Mutating a nanobody against a helix-turn-helix protein

The target, a helix-turn-helix domain-containing protein from Enterobacteriaceae: MDNQLKIKISNHMTQMSIGEHFGISSQAVGKWLRKGVIPPRRILPLCEILEWKVTPHEIDPAAYRRNRSAVWLIWKMAIYV

The starting nanobody: EVQLVESGGGLVQPGGSLRLSCAASGYTFRFAVMGWYRQAPGKGREFVAAISIDGGTKYADSVKGRFTISRDNSKNTVYLQMNSLRAEDTAVYYCAALGVRYGPRFYWGQGTQVTVSS

Backbone model:
């Protein structure tokens, strides 16, 4: 994960606070940010607790560049239930 | 506890307009998507319109050009402006929202009746 994105996240929430929301250690959150590898199921919830100041595209451009509508896919599932 | 409360439904003549509102309470984060479904008597619930947190919109083909969705993210509130209403638009309109904090979760309102009749 690049330094500008780490700074943007840290300006909004501490790694401890992020860890508390997900029930994991601050060290585990630190590993996500250092490695730039956030578990896929955590990406949207992380963006939500960051109040969308950080977008899913910023976290994982490859997953969200082609699949810009990943949130729309989840929404589409409600249509078919 | 999360609640979605719709308002603005009613009786209107064909060609008329209504504006629906849906306000959320009990959810401290902004929803990833807010939107509207509708259900006519004897039919299944069908998609009408949705708006994502980043402002992207989607509409059912049957309402494109007549309905406009908007949202106020500071209030977790979504609006549906319905113009050029037709008898086929008669339904109970349901607000829906997608929250993602505890995994994907859909929240539904109680519905508001829209009746288009002369």
């Amino acid at each position: 994960m690049d330094n500008q994105l780490k700074i943007k996240i840290s300006n909004h929430m501490t790694q401890m606070s992020i860890g508390e929301h997900f029930g994991i250690s601050s060290q585990a959150v630190g590993k996500w940010l250092r490695k730039g590898v956030i578990p896929p199921r955590r990406i949207l919830p992380l963006c939500e607790i960051l109040e969308w100041k950080v977008t899913p595209h910023e976290i994982d451009p490859a997953a969200y560049r082609r699949n810009r509508s990943a949130v729309w896919l989840i929404w589409k599932m409600a249509i078919y239930v | 506890e999360v609640q979605l409360v719709e308002s603005g439904g009613g009786l209107v003549q064909p060609g008329g307009s209504l504006r629906l509102s849906c306000a959320a309470s009990g959810y401290t984060f902004r929803f990833a998507v807010m939107g509207w479904y509708r259900q006519a008597p004897g039919k299944g619930r069908e998609f009408v319109a949705a708006i994502s947190i980043d402002g992207g919109t989607k509409y059912a083909d049957s309402v494109k050009g007549r309905f406009t969705i908007s949202r106020d993210n500071s209030k977790n509130t979504v609006y549906l402006q319905m113009n050029s209403l037709r008898a086929e638009d008669t339904a109970v309109y349901y607000c829906a929202a997608l929250g993602v904090r505890y995994g994907p979760r859909f929240y539904w309102g109680q519905g508001t009746q829209v009746t288009v009749s002369s």

The site was mostly helical. On the target, Trp72, Ile74 and Trp75 formed a hydrophobic patch, while His21, Glu48 and the loop residue Trp52 offered both polar groups and packing surfaces. Residues are numbered sequentially along each chain, not by an antibody scheme.

Nothing was tested at the bench: all structures and outcomes were computed. Each design was compared with the parent sequence, meaning the best one up to that point. All mutations were in the nanobody.

1. Phe29Met/Gly99Asp replaced a CDR1 ring lying against target Glu48 and Ile49, and a CDR3 glycine grazing Glu48. The pair was likely detrimental to binding relative to the parent sequence. No reliable pose emerged. Aspartate may have repelled Glu48, though losing the ring could also have mattered.

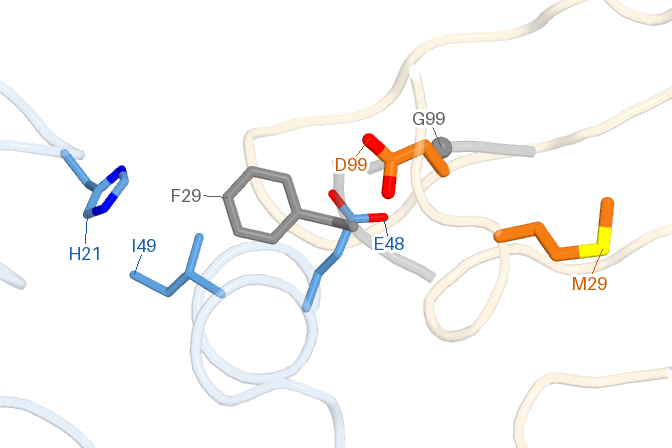
Phe29Met/Gly99Asp overlaid on the parent pose near target His21, Glu48 and Ile49, with old side chains gray, new ones orange and target residues blue. Dashes in these pictures mark polar contacts in a single prediction; a bond that most other predictions lack is treated as absent in the text.

2. Phe31Leu/Ala97Leu changed a CDR1 residue with no consistent target contact and a CDR3 residue that brushed target Trp75. The predicted verdict was reduced binding. The complex could not be placed with confidence, and such sparse original contacts did not explain why.

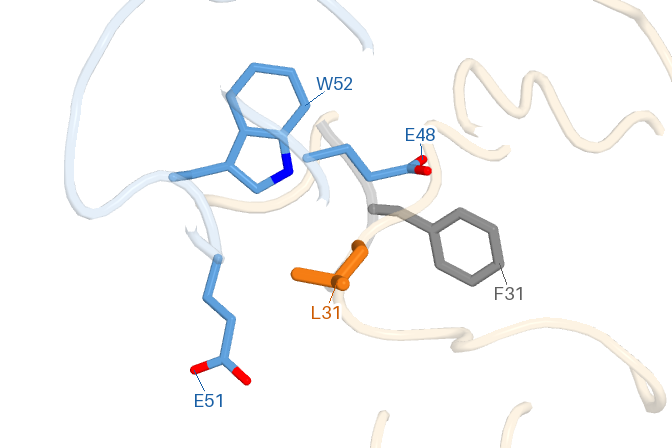
Phe31Leu near target Glu48, Glu51 and Trp52.

3. Arg101Tyr/Tyr102Phe altered CDR3, where Arg101 hydrogen-bonded to target His21 and, through the backbone, to Glu48. Tyr102 had no lasting contact. For this variant, modelled binding strength grew, and both mutations entered the parent sequence. Tyr101 kept those bonds and also reached target Ile49, while Phe102 stayed uninvolved. Tyrosine plausibly suited this partly polar, partly greasy spot, though neither mutation was tried alone.

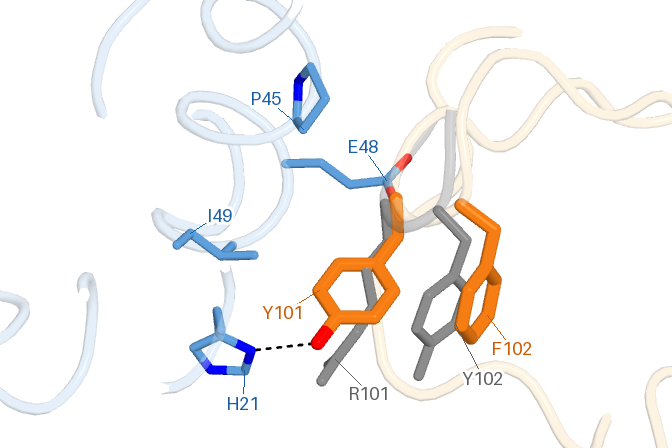
Arg101Tyr/Tyr102Phe with target His21, Pro45, Glu48 and Ile49.

4. Asp54Ile/Ala97Glu removed a CDR2 aspartate resting against target Arg68 and replaced an alanine that now had no steady contact. Much weaker binding was computed, with no trustworthy pose. Losing a favorable charge beside Arg68, or crowding the base of CDR3 with glutamate, could have been responsible.

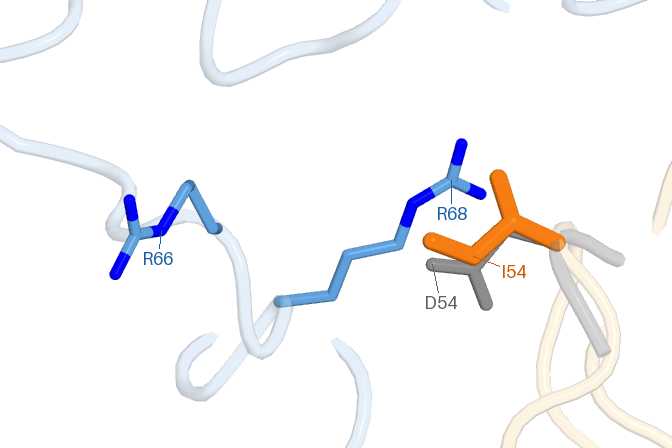
Asp54Ile overlaid on the parent pose near target Arg66 and Arg68.

5. Tyr27Gly/Ile53Thr took away a CDR1 tyrosine that leaned on and hydrogen-bonded to target Glu48, and a CDR2 isoleucine touching target Trp52. The change badly hurt predicted binding. The pose became uncertain, perhaps because both loops gave up hydrophobic surface at once.

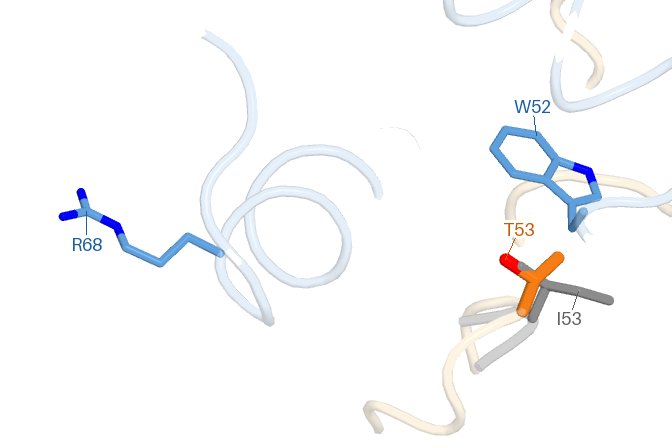
Ile53Thr near target Trp52 and Arg68.

6. Tyr27Ser changed only that CDR1 partner of target Glu48. It likely disfavored complex formation strongly, again leaving no dependable pose. Serine retained a hydroxyl, so the position appeared to need tyrosine's reach, its ring, or both.

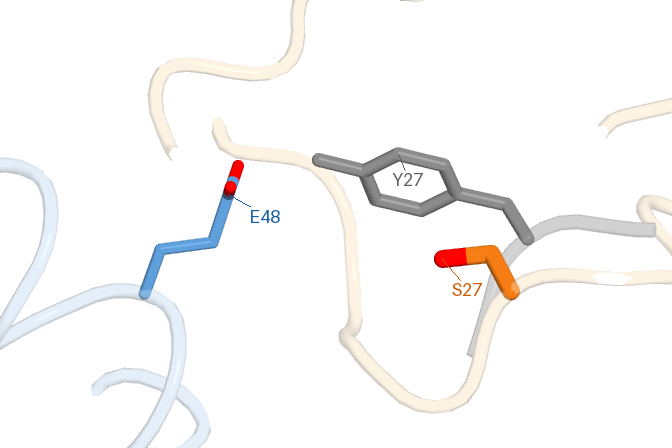
Tyr27Ser near target Glu48.

7. Ile51Leu/Ile53Phe modified CDR2, where Ile51 skimmed target Trp72 and Ile53 met target Trp52. The pair was likely beneficial for binding and joined the parent sequence. Leu51 remained marginal, but Phe53 spread across target Trp52, Pro56, Asn67 and Val71. The nanobody's Phe29 and Arg30 also gained contacts with target Glu51, while its Phe106 left target Ile79. The larger ring probably filled available space, although its contribution was not isolated.

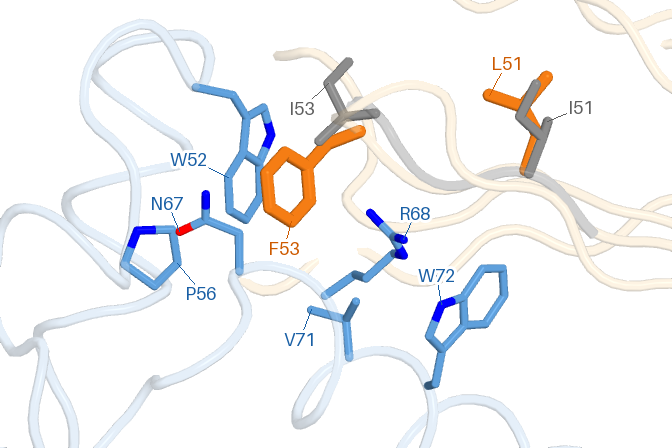
Ile51Leu/Ile53Phe with target Trp52, Pro56, Asn67, Arg68, Val71 and Trp72.

8. Ala96Leu enlarged a residue at the start of CDR3 that sat against target Trp75. The computed verdict was improved binding, and the mutation was carried forward. Leu96 kept the same partner, while framework Tyr37 lost touch with target Ala78. Leucine presumably covered the tryptophan more fully than a methyl group could.

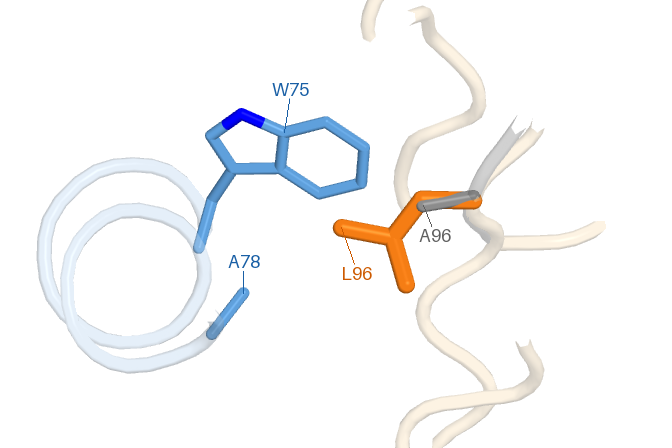
Ala96Leu with target Trp75 and Ala78.

9. Phe29Leu/Gly56Pro replaced a ring now nestled among target His21, Glu48, Ile49 and Glu51, and a CDR2 glycine at the edge of target Trp72. Predicted binding strength shrank sharply, and no convincing pose was found. Leucine may have underfilled the ring's space, or proline may have strained CDR2.

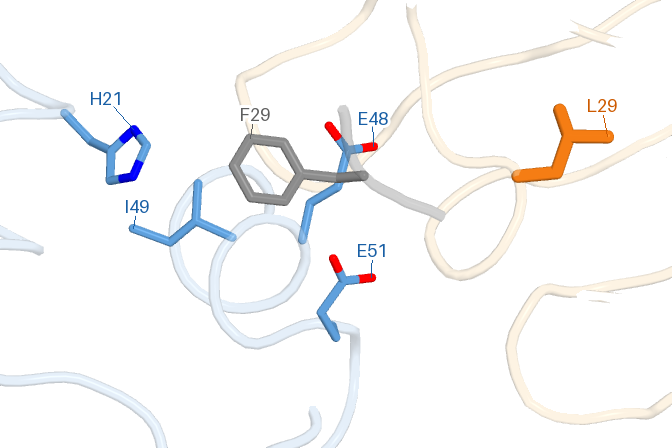
Phe29Leu overlaid on the parent pose near target His21, Glu48, Ile49 and Glu51.

10. Asp54Pro/Leu96Phe changed an aspartate now salt-bridged to target Arg68 and the leucine on target Trp75. The calculation gave far weaker binding. Pro54 touched target Thr55 instead, Phe96 held no stable contact, and CDR1 lost its hold on target Glu51 and Trp72. The missing salt bridge and an oversized ring at 96 were both plausible causes.

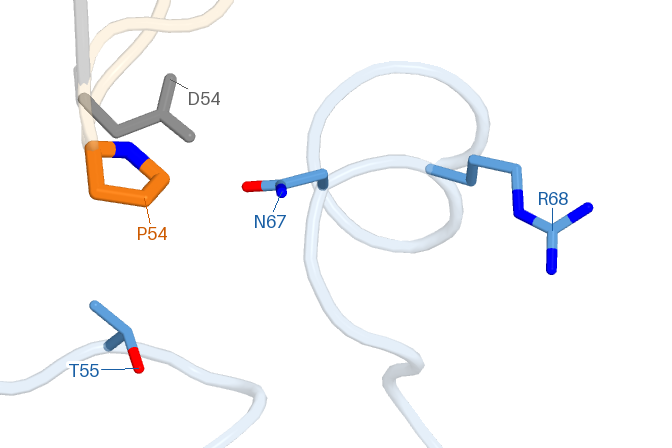
Asp54Pro with target Thr55, Asn67 and Arg68.

11. Tyr101Leu/Pro104Trp replaced the CDR3 tyrosine engaging target His21, Glu48 and Ile49, and a proline against target Ile74. The change was expected to hurt binding severely, and the pose was unresolved. Leucine's side chain could not hydrogen-bond to His21, and tryptophan may have been too bulky for the loop.

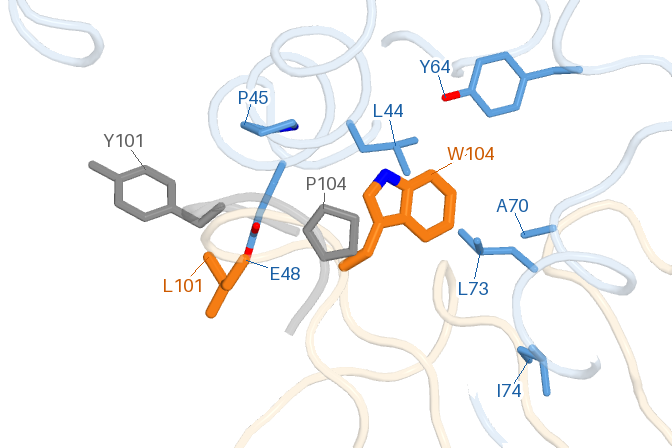
Tyr101Leu/Pro104Trp with target Leu44, Pro45, Glu48, Tyr64, Ala70, Leu73 and Ile74.

12. Ala50Tyr put a ring where a small CDR2 residue met target Trp72 and Trp75. It likely made complex formation much less favorable. Tyr50 still touched both tryptophans, but the nanobody's Val33 and Ser52 lost Trp72, and its Pro104 lost target Ile74. The added bulk seemed to prop the surfaces apart.

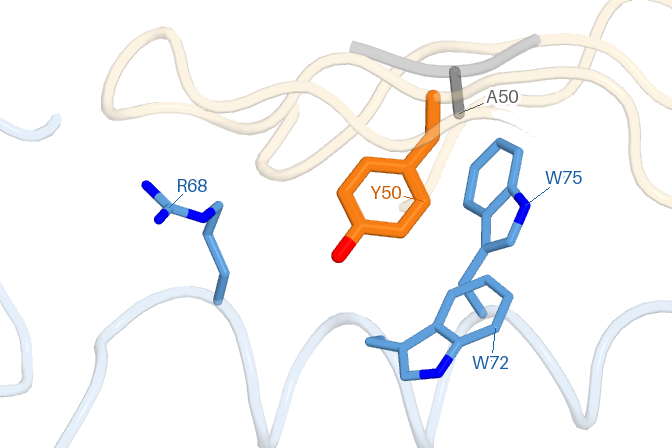
Ala50Tyr with target Arg68, Trp72 and Trp75.

13. Ser52Thr/Val100Thr changed a CDR2 serine on target Trp72 and a CDR3 valine among target Leu44, Glu48 and Trp52. The pair was likely detrimental to binding. Thr52 shifted to target Arg68, while Thr100 gained hydrogen bonds to Glu48 and the Leu44 backbone but lost Trp52. Other packing loosened, and the nanobody's Lys58 approached the like-charged target Lys76. The new bonds apparently did not repay these costs.

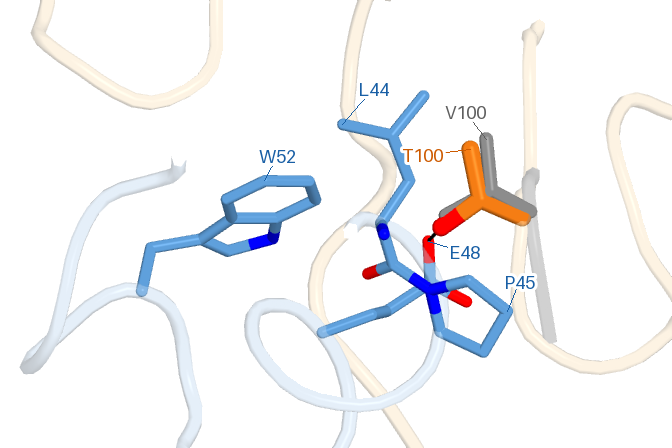
Val100Thr with target Leu44, Pro45, Glu48 and Trp52.

14. Tyr27Phe/Phe53Tyr removed the hydroxyl bonding to target Glu48 and added one to the ring lying among target Trp52, Thr55, Pro56, Asn67 and Val71. The modelled verdict was greatly reduced binding, without a credible pose. Losing the Glu48 bond would fit the earlier results at 27, but the extra hydroxyl at 53 could have contributed.

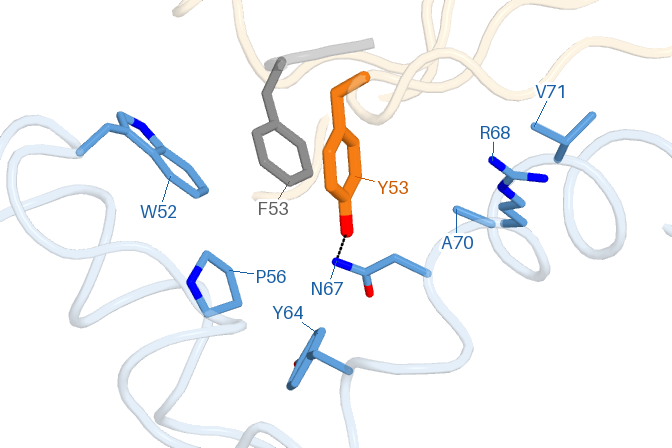
Phe53Tyr with target Trp52, Pro56, Tyr64, Asn67, Arg68, Ala70 and Val71.

15. Phe53Tyr/Leu98Ser combined the same CDR2 mutation with replacement of a CDR3 leucine against target Ile74 and Trp75. Computed binding strength fell. Tyr53 kept target Trp52, Pro56 and Val71 but lost Thr55 and Asn67, and Ser98 only grazed the hydrophobic patch. Thinner packing at either position may have been to blame. Because Tyr53 still allowed a pose here, Tyr27Phe became the stronger suspect in the previous design.

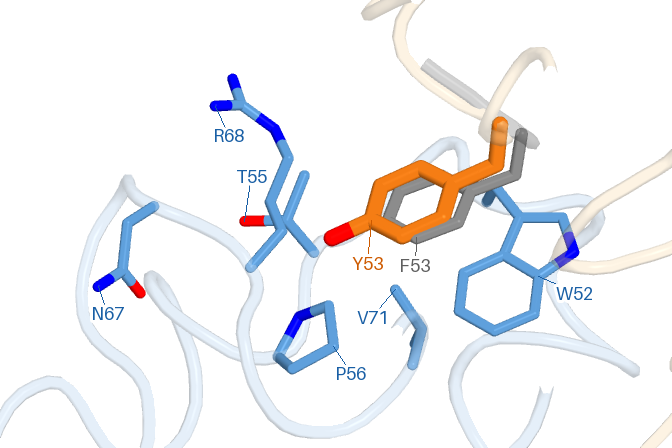
Phe53Tyr with target Trp52, Thr55, Pro56, Asn67, Arg68 and Val71.

16. Ala32Asn introduced an amide where a CDR1 methyl group met target Trp52. Much weaker binding was predicted. Asn32 still touched Trp52, but the nanobody's Val33 and Ser52 lost target Trp72, and its Asp54 lost target Arg68. A larger, polar residue in this close fit probably displaced its neighbors.

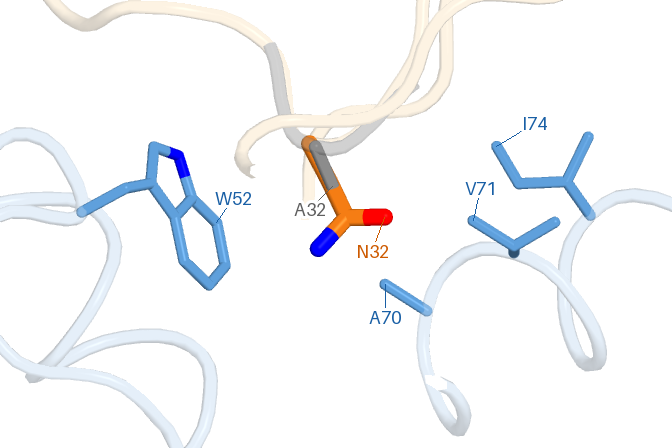
Ala32Asn with target Trp52, Ala70, Val71 and Ile74.

The best sequence was design 8, carrying Ile51Leu/Ile53Phe/Ala96Leu/Arg101Tyr/Tyr102Phe. It had a confidently modelled interface and was predicted to bind far better than the start.

Its sequence: EVQLVESGGGLVQPGGSLRLSCAASGYTFRFAVMGWYRQAPGKGREFVAALSFDGGTKYADSVKGRFTISRDNSKNTVYLQMNSLRAEDTAVYYCLALGVYFGPRFYWGQGTQVTVSS

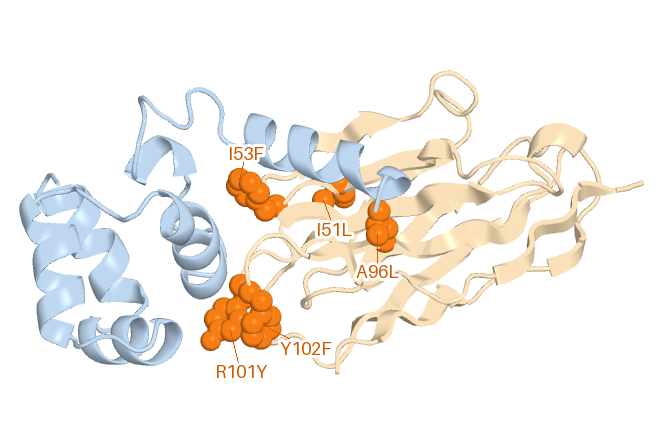
The final complex, with the target pale blue, the nanobody pale orange and side chains that differ from the start as orange spheres.

The predictions favored hydrophobic side chains sized to their spaces. Around target Ile74 and Trp75, that meant leucines at nanobody positions 96 and 98, backed by Pro104 and Phe106. Around target Trp52, it meant Phe53 and Val100. Nanobody positions 32 and 50 did best as alanine, close against the target's tryptophans.

At the polar parts of the site, the predictions favored nanobody Tyr27 bonding to target Glu48, with Phe29 alongside, Tyr101 bridging target His21 and Ile49, and Asp54 pairing with target Arg68.

The clearest things to avoid, each computed on its own, were serine at 27, asparagine at 32 and tyrosine at 50. Paired mutations argued more tentatively against a ring at 96, polar residues at 98 or 100, and giving up the ring at 29 or the acid at 54.